Mutating an antibody Fv against a bacterial YdhG-like protein

The target was a bacterial YdhG-like domain-containing protein, possibly a single domain of it: MKELDHPLKKEVEVVRRLILGVDPEIREGIKWNAPSFRTTEHFATFNLRAKDRIRLILHFGAKVKATAKEGIEVADPSGLLEWLARDRCLVSFSDKNDVEAKRGALEAVIREWMRWV

The starting binder was an antibody Fv with a heavy and a light chain: VH: DVQLQESGPSLVKPSQTLSLTCSVTGDLVADNFWSWIRKFPGNRLEYMGYVFDEEFIYYNPSLKSRISITRDTSKNQYYLDLNSVTTEDTATYYCANQNLQYWGQGTLVTVSA VL: DIVLTQSPATLSVTPGNSVSLSCRASQSVVPLLHWYQQKSHESPRLLIKYASELVSGIPSRFRGRGRGTRFRLSINSVETEDFGMYFCQQGFSSPKTFGGGTKLEIK

The predicted pose of the binder on its target:
Amino acid sequence: MKELDHPLKKEVEVVRRLILGVDPEIREGIKWNAPSFRTTEHFATFNLRAKDRIRLILHFGAKVKATAKEGIEVADPSGLLEWLARDRCLVSFSDKNDVEAKRGALEAVIREWMRWV
Amino acid sequence: DVQLQESGPSLVKPSQTLSLTCSVTGDLVADNFWSWIRKFPGNRLEYMGYVFDEEFIYYNPSLKSRISITRDTSKNQYYLDLNSVTTEDTATYYCANQNLQYWGQGTLVTVSA
Amino acid sequence: DIVLTQSPATLSVTPGNSVSLSCRASQSVVPLLHWYQQKSHESPRLLIKYASELVSGIPSRFRGRGRGTRFRLSINSVETEDFGMYFCQQGFSSPKTFGGGTKLEIK
């Protein structure tokens, strides 16, 4: 984190803290050359290629439960998630205000996503 | 584990600024969310806001521009300033951590002429 | 703001009996609903986080359930130390908000 060179580094740091605060079992690591979060498997990884926004990809590792392959149910009443596949989602943040507006919804979807991991 | 303690005056005159300090032990104020909450007579709780750092702060719109929450990482403290107080700001004030799991003991502040 | 409506306002119970407290949200707060106990002259104590997760050190007679807009806190076989105020709190939408509380008192 301290070596991160990104215009939205503060927002990345804030989102990191929000994710880690969801559950004490969450560990931070590196995946796809970016900060990533795991329990038994990595389930959330930053995509920092764009400079005007940050993206968080919700995903699974190599093992996927049979029920997850049929369709993952994640409560998302605010419409936070952009579904890329049946088992992969994108969350975007454009600035500090966007992070604050989305922080409660992010916490909710991270907790729901972890139930499928 | 984490301990928080509020300090400051217990009596403030109307139109003055209410100023409180929260001292934190067992965790670092830096790189974390730190909150202020108040409880009015009659058991109504109001979330006032948080500070993460100087560039990332949240204030409840109900307090508009009257509220300021700041920190001093070298002292491991954070602060509440509430401007232009009235008797309606009489409450017990609490500091708390990110998840509102650890709370200070609370300090009653009375606004009275 | 998300309004949390707690009912009843006061609940009288004989120790040993079980009770259930209600919290209803004005819009979905999907699991970010938390329950606190506050006794006289004490700070709030977190009992249940995320609607149903019992906080470490809290007796197992406390149980939370619900999702969306309807939540309940149950206390199985109330003990004398359980009397006091109970608040629900949502963290889904800013600002965080609290319910008006339920006072649990001895019958």
């Amino acid at each position: 984190m301290k070596e991160l060179d990104h215009p939205l580094k503060k927002e990345v740091e804030v989102v990191r803290r929000l994710i880690l605060g969801v559950d004490p079992e969450i560990r931070e690591g590196i995946k796809w050359n970016a900060p990533s979060f795991r329990t038994t498997e990595h389930f959330a990884t930053f995509n920092l290629r764009a400079k005007d926004r940050i993206r968080l990809i919700l995903h699974f590792g190599a093992k996927v439960k049979a029920t997850a392959k049929e369709g993952i149910e994640v409560a998302d009443p605010s419409g936070l998630l952009e579904w890329l596949a049946r088992d992969r989602c994108l969350v975007s943040f454009s600035d500090k205000n966007d992070v604050e507006a989305k922080r409660g919804a992010l916490e909710a979807v991270i907790r729901e996503w972890m139930r499928w991991v | 584990d984490v301990q928080l303690q509020e300090s400051g005056p217990s009596l403030v005159k109307p139109s003055q600024t209410l100023s409180l300090t929260c001292s934190v032990t067992g965790d670092l104020v830096a790189d974390n969310f730190w909150s202020w909450i108040r409880k009015f007579p009659g058991n109504r709780l109001e979330y006032m806001g948080y500070v993460f750092d100087e560039e990332f702060i949240y204030y409840n719109p109900s307090l508009k521009s009257r509220i300021s929450i700041t920190r001093d990482t070298s002292k491991n403290q954070y602060y509440l300033d509430l401007n232009s107080v009235t008797t309606e700001d009489t409450a017990t004030y609490y500091c708390a951590n990110q998840n509102l799991q650890y709370w200070g003991q609370g300090t009653l502040v009375t606004v009275s002429a | 703001d998300i309004v949390l409506t707690q009912s009843p306002a006061t609940l009288s119970v004989t120790p040993g009996n079980s009770v259930s407290l209600s919290c209803r949200a004005s819009q979905s707060v999907v699991p970010l609903l938390h329950w606190y106990q506050q006794k006289s002259h004490e700070s709030p104590r977190l009992l249940i986080k995320y609607a149903s997760e019992l906080v470490s050190g809290i007796p197992s007679r406390f149980r939370g359930r619900g999702r969306g807009t309807r939540f309940r806190l149950s206390i199985n076989s109330v003990e004398t130390e359980d009397f006091g105020m109970y608040f629900c709190q949502q963290g889904f939408s800013s600002p965080k908000t609290f319910g008006g509380g339920t006072k649990l008192e001895i019958k």

The site was a mostly helical surface formed by target residues K10 to V22 and K96 to R115, with the loop around P77 at one side. It mixed small and hydrophobic residues, such as V14, L18, G104 and A108, with many charged ones. The heavy chain covered the area around V14, R17 and E100, while the light chain lay over G104 to R111 and reached the loop.

All structures and binding effects described here were computed, and none were measured. Binder residues are labelled heavy or light and numbered sequentially along each chain, not by an antibody numbering scheme. Each mutant was built on the current lead and compared with it, beginning with the starting design.

Light L32F ranked far lower than the current lead. The leucine, in CDR-L1, had rested against target G104, E107 and A108, and with phenylalanine there the complex could not be modelled reliably. Glycine and alanine leave a helix surface that a partner can approach closely, so a larger, rigid ring may have had too little room.

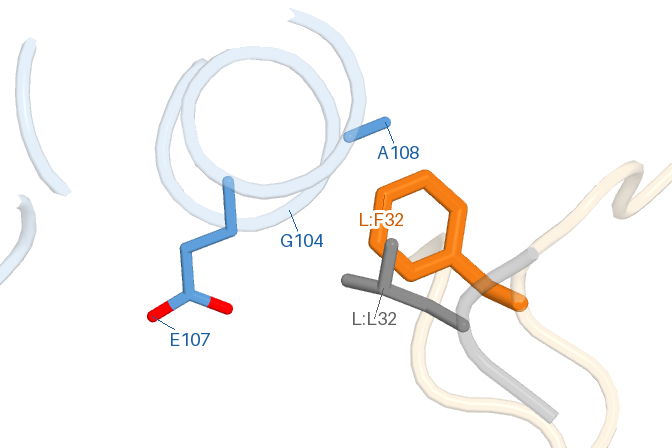
Light L32F is shown beside target G104, E107 and A108, with the old side chain in gray, the new one in orange and target residues in blue. Here and below, any dashes link polar atoms that lie close in one sampled model; only those that persist from model to model count as bonds in the text.

With heavy F52Y + light G91V, predicted affinity fell sharply. Heavy F52 in CDR-H2 had leaned on target V14 and R17, and light G91 in CDR-L3 had just grazed G104. The mutant had no trustworthy bound structure. An added hydroxyl could be awkward beside V14, and a branched valine could crowd the space left by glycine, but the two effects could not be separated.

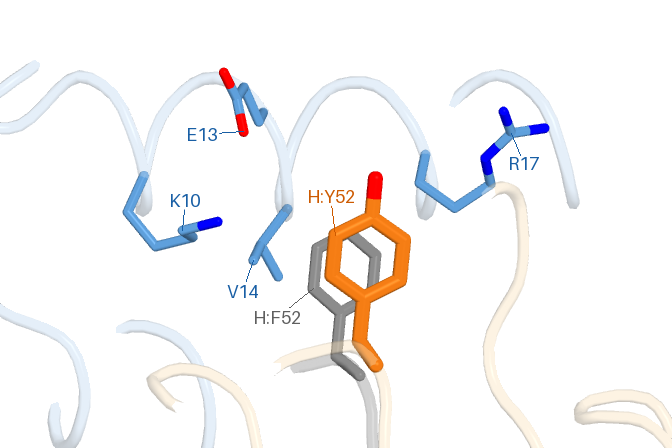
Heavy F52Y, laid onto the current lead's pose, is shown with target K10, E13, V14 and R17.

Heavy F33L was predicted to be strongly deleterious. This CDR-H1 phenylalanine had bridged the two helical stretches, touching target V14, R17, L18 and R103. Leucine kept the hydrophobic character but gave no dependable binding mode, which suggested that the size and flat face of the ring mattered.

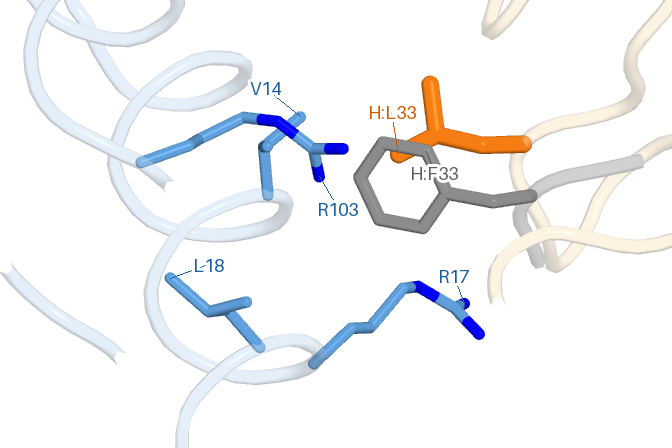
Heavy F33L is shown with target V14, R17, L18 and R103.

Heavy F33N also ranked far lower, and its placement on the target was uncertain. Asparagine offered a small polar amide where the ring had covered target V14 and L18 and met R17 and R103. With both a nonpolar and a polar replacement faring badly, the likeliest reading was that this spot favored an aromatic group, which can cover hydrophobic residues and also lie against arginines.

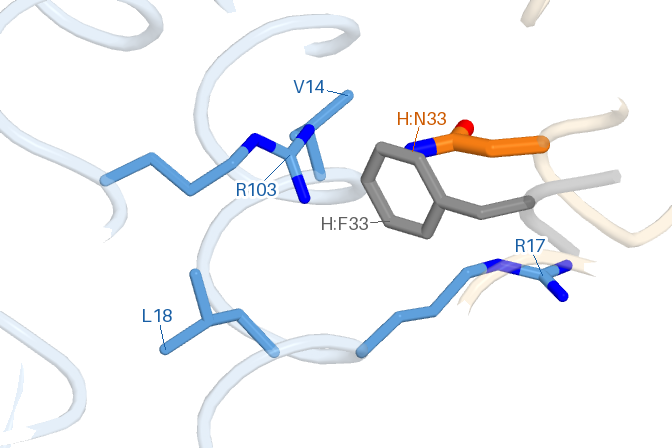
Heavy F33N is shown among target V14, R17, L18 and R103.

Heavy F56Y was predicted to be neutral. In CDR-H2, the phenylalanine had contacted target V14, K96 and V99. Tyrosine kept V14 and K96 but exchanged V99 for K10. Across the interface, light S28 and F92 lost touch with target P77, and light V30 with A75. The position seemed able to accommodate a hydroxyl, perhaps because of the flexible lysines around it, but there was no net gain and the lead kept F56.

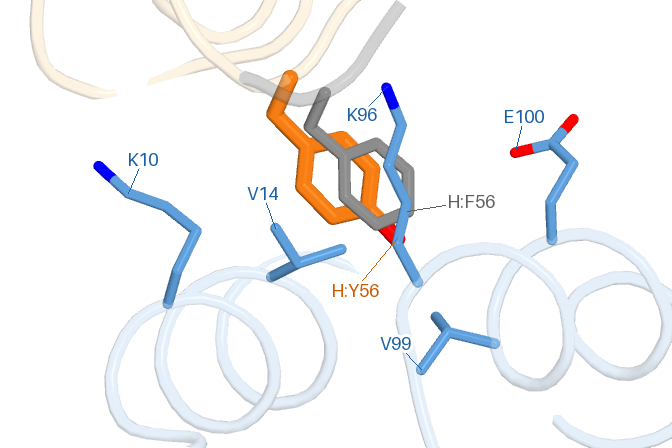
Heavy F56Y is shown with target K10, V14, K96, V99 and E100.

Predicted affinity dropped steeply for heavy Y58D + heavy Q98I, leaving no credible model of the complex. Y58 in CDR-H2 had lain against target E100, so aspartate both removed a ring and probably brought one negative charge near another. Q98 in CDR-H3 had only skimmed target R17, L18 and G21, and isoleucine removed its capacity for side-chain hydrogen bonds. Either mutation could have been responsible.

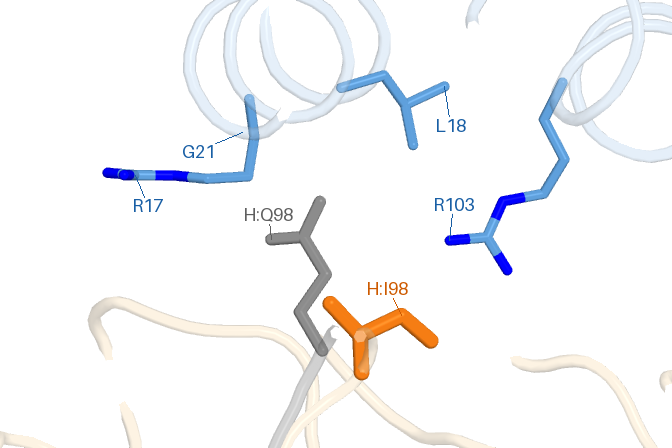
Heavy Q98I, placed on the current lead's pose, is shown with target R17, L18, G21 and R103.

Heavy D53E + heavy F56Y ranked well below the current lead, by a large margin. D53 in CDR-H2 had formed a salt bridge with target K10, next to the F56 contacts with V14, K96 and V99. The mutant's binding mode was unresolved. Since F56Y alone had been neutral, suspicion fell on D53E or on the pairing. Glutamate keeps the charge but is one carbon longer, which may have spoiled the fit around K10.

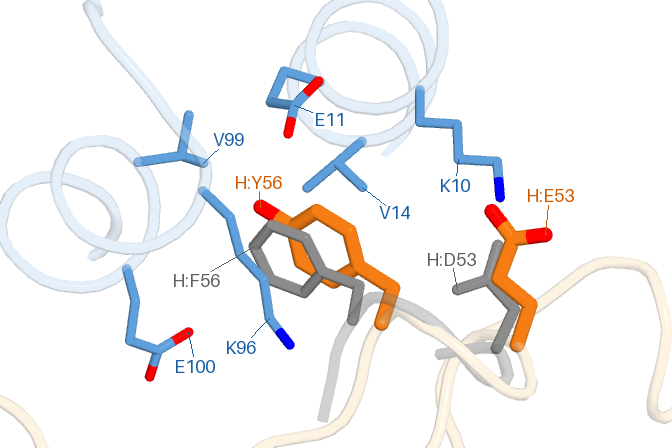
Heavy F56Y and heavy D53E are shown with target K10, E11, V14, K96, V99 and E100.

Light Y50T was predicted to be highly deleterious. The CDR-L2 tyrosine had hydrogen-bonded to target E107 and nestled against both E107 and R111. With threonine, no convincing complex emerged. Threonine also has a hydroxyl, but it probably lacked the reach to make that bond, and it had no ring to set against the arginine.

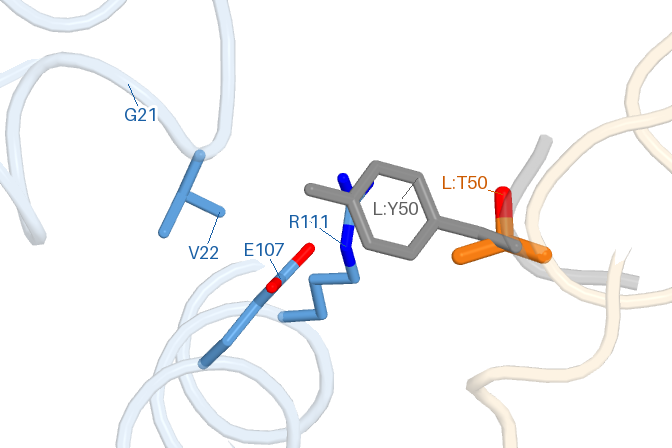
Light Y50T is shown with target G21, V22, E107 and R111.

For heavy F56Q + light Y50E, predicted affinity fell a long way, and the position of the binder became uncertain. The pair removed an aromatic ring from each chain, one over target V14, K96 and V99, the other over E107 and R111. Glutamate might have paired with R111, but it would also have faced E107. The earlier threonine result suggested that losing light Y50 could be enough, so the effect of heavy F56Q remained unknown.

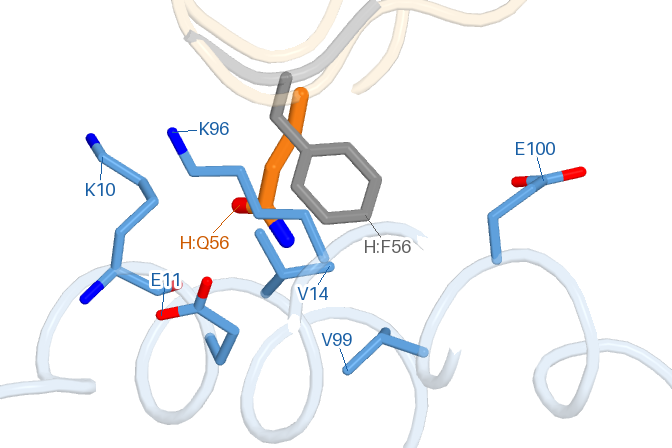
Heavy F56Q, overlaid on the current lead's pose, is shown with target K10, E11, V14, K96, V99 and E100.

Heavy Y50K + light Y50D ranked far lower. Each tyrosine had hydrogen-bonded to a target glutamate while touching an arginine: E100 and R103 for heavy Y50 in CDR-H2, E107 and R111 for light Y50. No reliable structure was obtained for the mutant. Tyrosine plausibly suits such mixed-charge pairs because it is neutral, whereas lysine or aspartate would attract one member and repel the other. Neither mutation was tested alone.

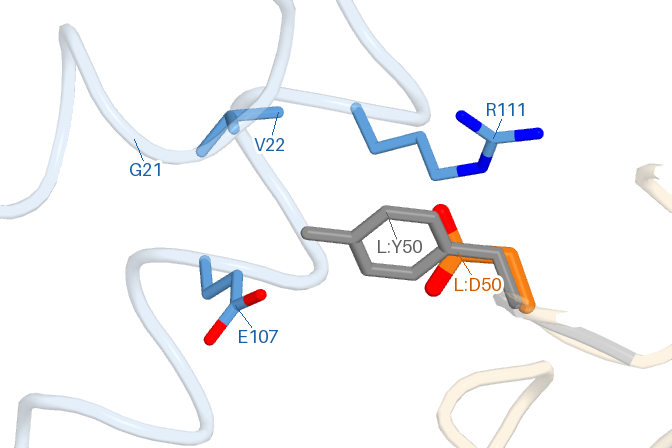
Light Y50D, laid onto the current lead's pose, is shown with target G21, V22, E107 and R111.

Heavy N99Q left predicted affinity about where it was. The CDR-H3 asparagine had hydrogen-bonded to the backbone of target G21, while the longer glutamine only brushed that residue. Light V30 also lost its contact with target A75. The hydrogen bond therefore appeared to contribute little, and the lead was unchanged.

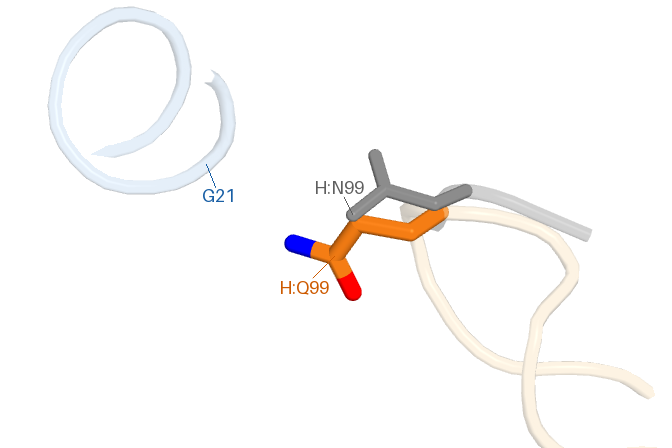
Heavy N99Q is shown next to target G21.

Heavy D31S + light F92Y ranked higher and became the current lead. In CDR-L3, light Y92 kept the phenylalanine's contacts with target P77, G104, A105 and A108, and added hydrogen bonds to both the side chain and the backbone of S78. In CDR-H1, heavy D31 had made a backbone hydrogen bond with target R17 but sat close to the like-charged E13. Serine removed that charge and kept only slight contact with R17. Meanwhile, heavy N32 settled against R17 and heavy Q98 gained a hydrogen bond to its backbone. Both the new bonds and the relief of repulsion could have helped, and neither mutation could be credited alone.

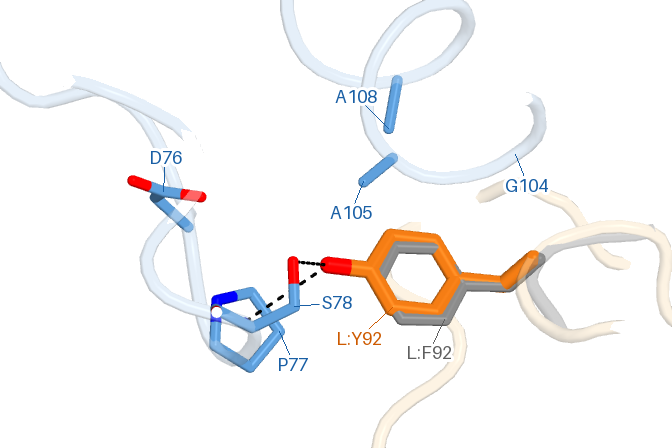
Light F92Y is shown with target D76, P77, S78, G104, A105 and A108.

Heavy N32S was predicted to be neutral against this new lead. The shorter serine reduced the CDR-H1 asparagine's contact with target R17 to a glancing one. That recently gained contact was apparently dispensable, though the lead retained N32.

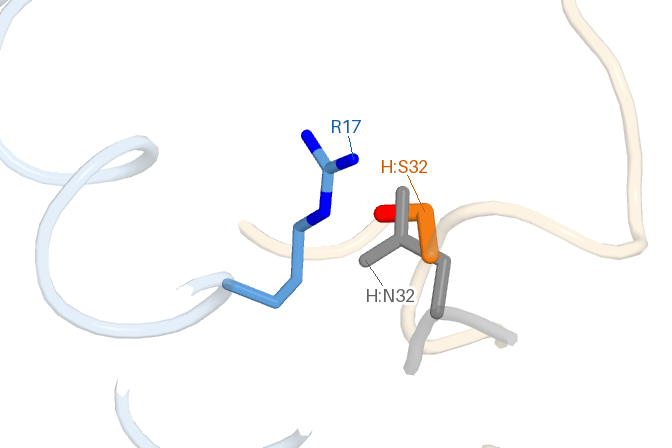
Heavy N32S is shown beside target R17.

Predicted affinity rose with light P31T, which was carried forward into the current lead. The CDR-L1 proline had only marginally met target R111 and E112, and threonine made no consistent contact with the target. Elsewhere, heavy F52 gained contact with target E13, and heavy N99 lost its hydrogen bond to G21. These contacts did not explain the improvement. Replacing proline may have let the loop settle differently, but that was only a possibility.

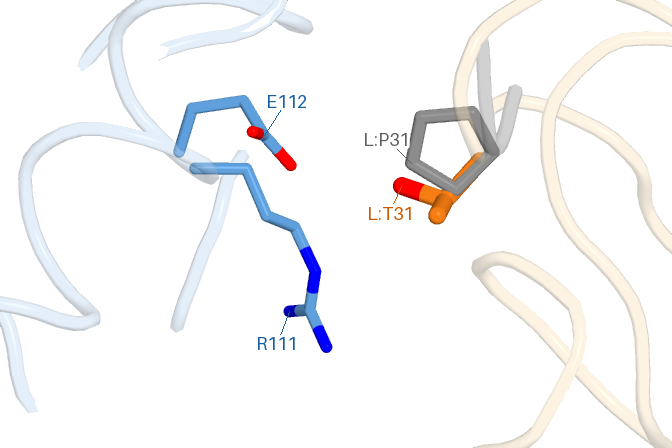
Light P31T is shown with target R111 and E112.

Heavy D53V + heavy F56G was predicted to be severely deleterious. Valine could not keep the salt bridge to target K10, and glycine removed the ring that in this lead touched K10, V14, K96 and V99. The mutant had no well-defined bound arrangement. Both losses fell on the same corner of the site, and their shares could not be told apart.

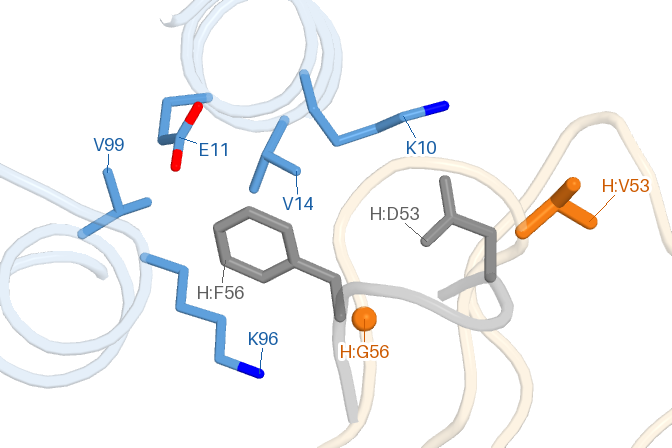
Heavy F56G and heavy D53V, placed on the current lead's pose, are shown with target K10, E11, V14, K96 and V99.

The best design overall was heavy D31S + light F92Y + light P31T, which ranked far higher than the start and had a confidently predicted interface: VH: DVQLQESGPSLVKPSQTLSLTCSVTGDLVASNFWSWIRKFPGNRLEYMGYVFDEEFIYYNPSLKSRISITRDTSKNQYYLDLNSVTTEDTATYYCANQNLQYWGQGTLVTVSA VL: DIVLTQSPATLSVTPGNSVSLSCRASQSVVTLLHWYQQKSHESPRLLIKYASELVSGIPSRFRGRGRGTRFRLSINSVETEDFGMYFCQQGYSSPKTFGGGTKLEIK

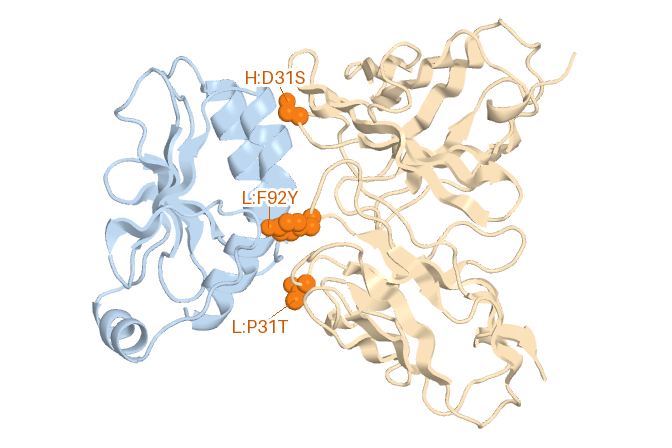
The whole final complex is shown with the target in pale blue, the binder in pale orange and the side chains that differ from the start as orange spheres.

For this target, the predictions favored aromatic rings over the helices. The clearest cases were phenylalanine at heavy 33, against target V14, R17, L18 and R103, and tyrosine at light 50, against E107 and R111. Light 32 favored leucine over a bulkier ring beside target G104 and A108, while heavy 56 accepted either phenylalanine or tyrosine. With evidence only from paired mutations, the predictions also supported keeping heavy Y50 and Y58 at target E100, heavy F52 at V14 and the short heavy D53 at K10. In the final model, light E53 and R67 formed further salt bridges with target R111 and E112, respectively.

The predicted gains came around the edges: a tyrosine at light 92 that reached target S78, together with an uncharged heavy 31 near E13, and threonine in place of proline at light 31. Heavy 32 and 99 tolerated conservative polar swaps. The changes to avoid, by these predictions, were trading the central rings for smaller or charged side chains, crowding the helix around G104 and disturbing the salt bridge to K10.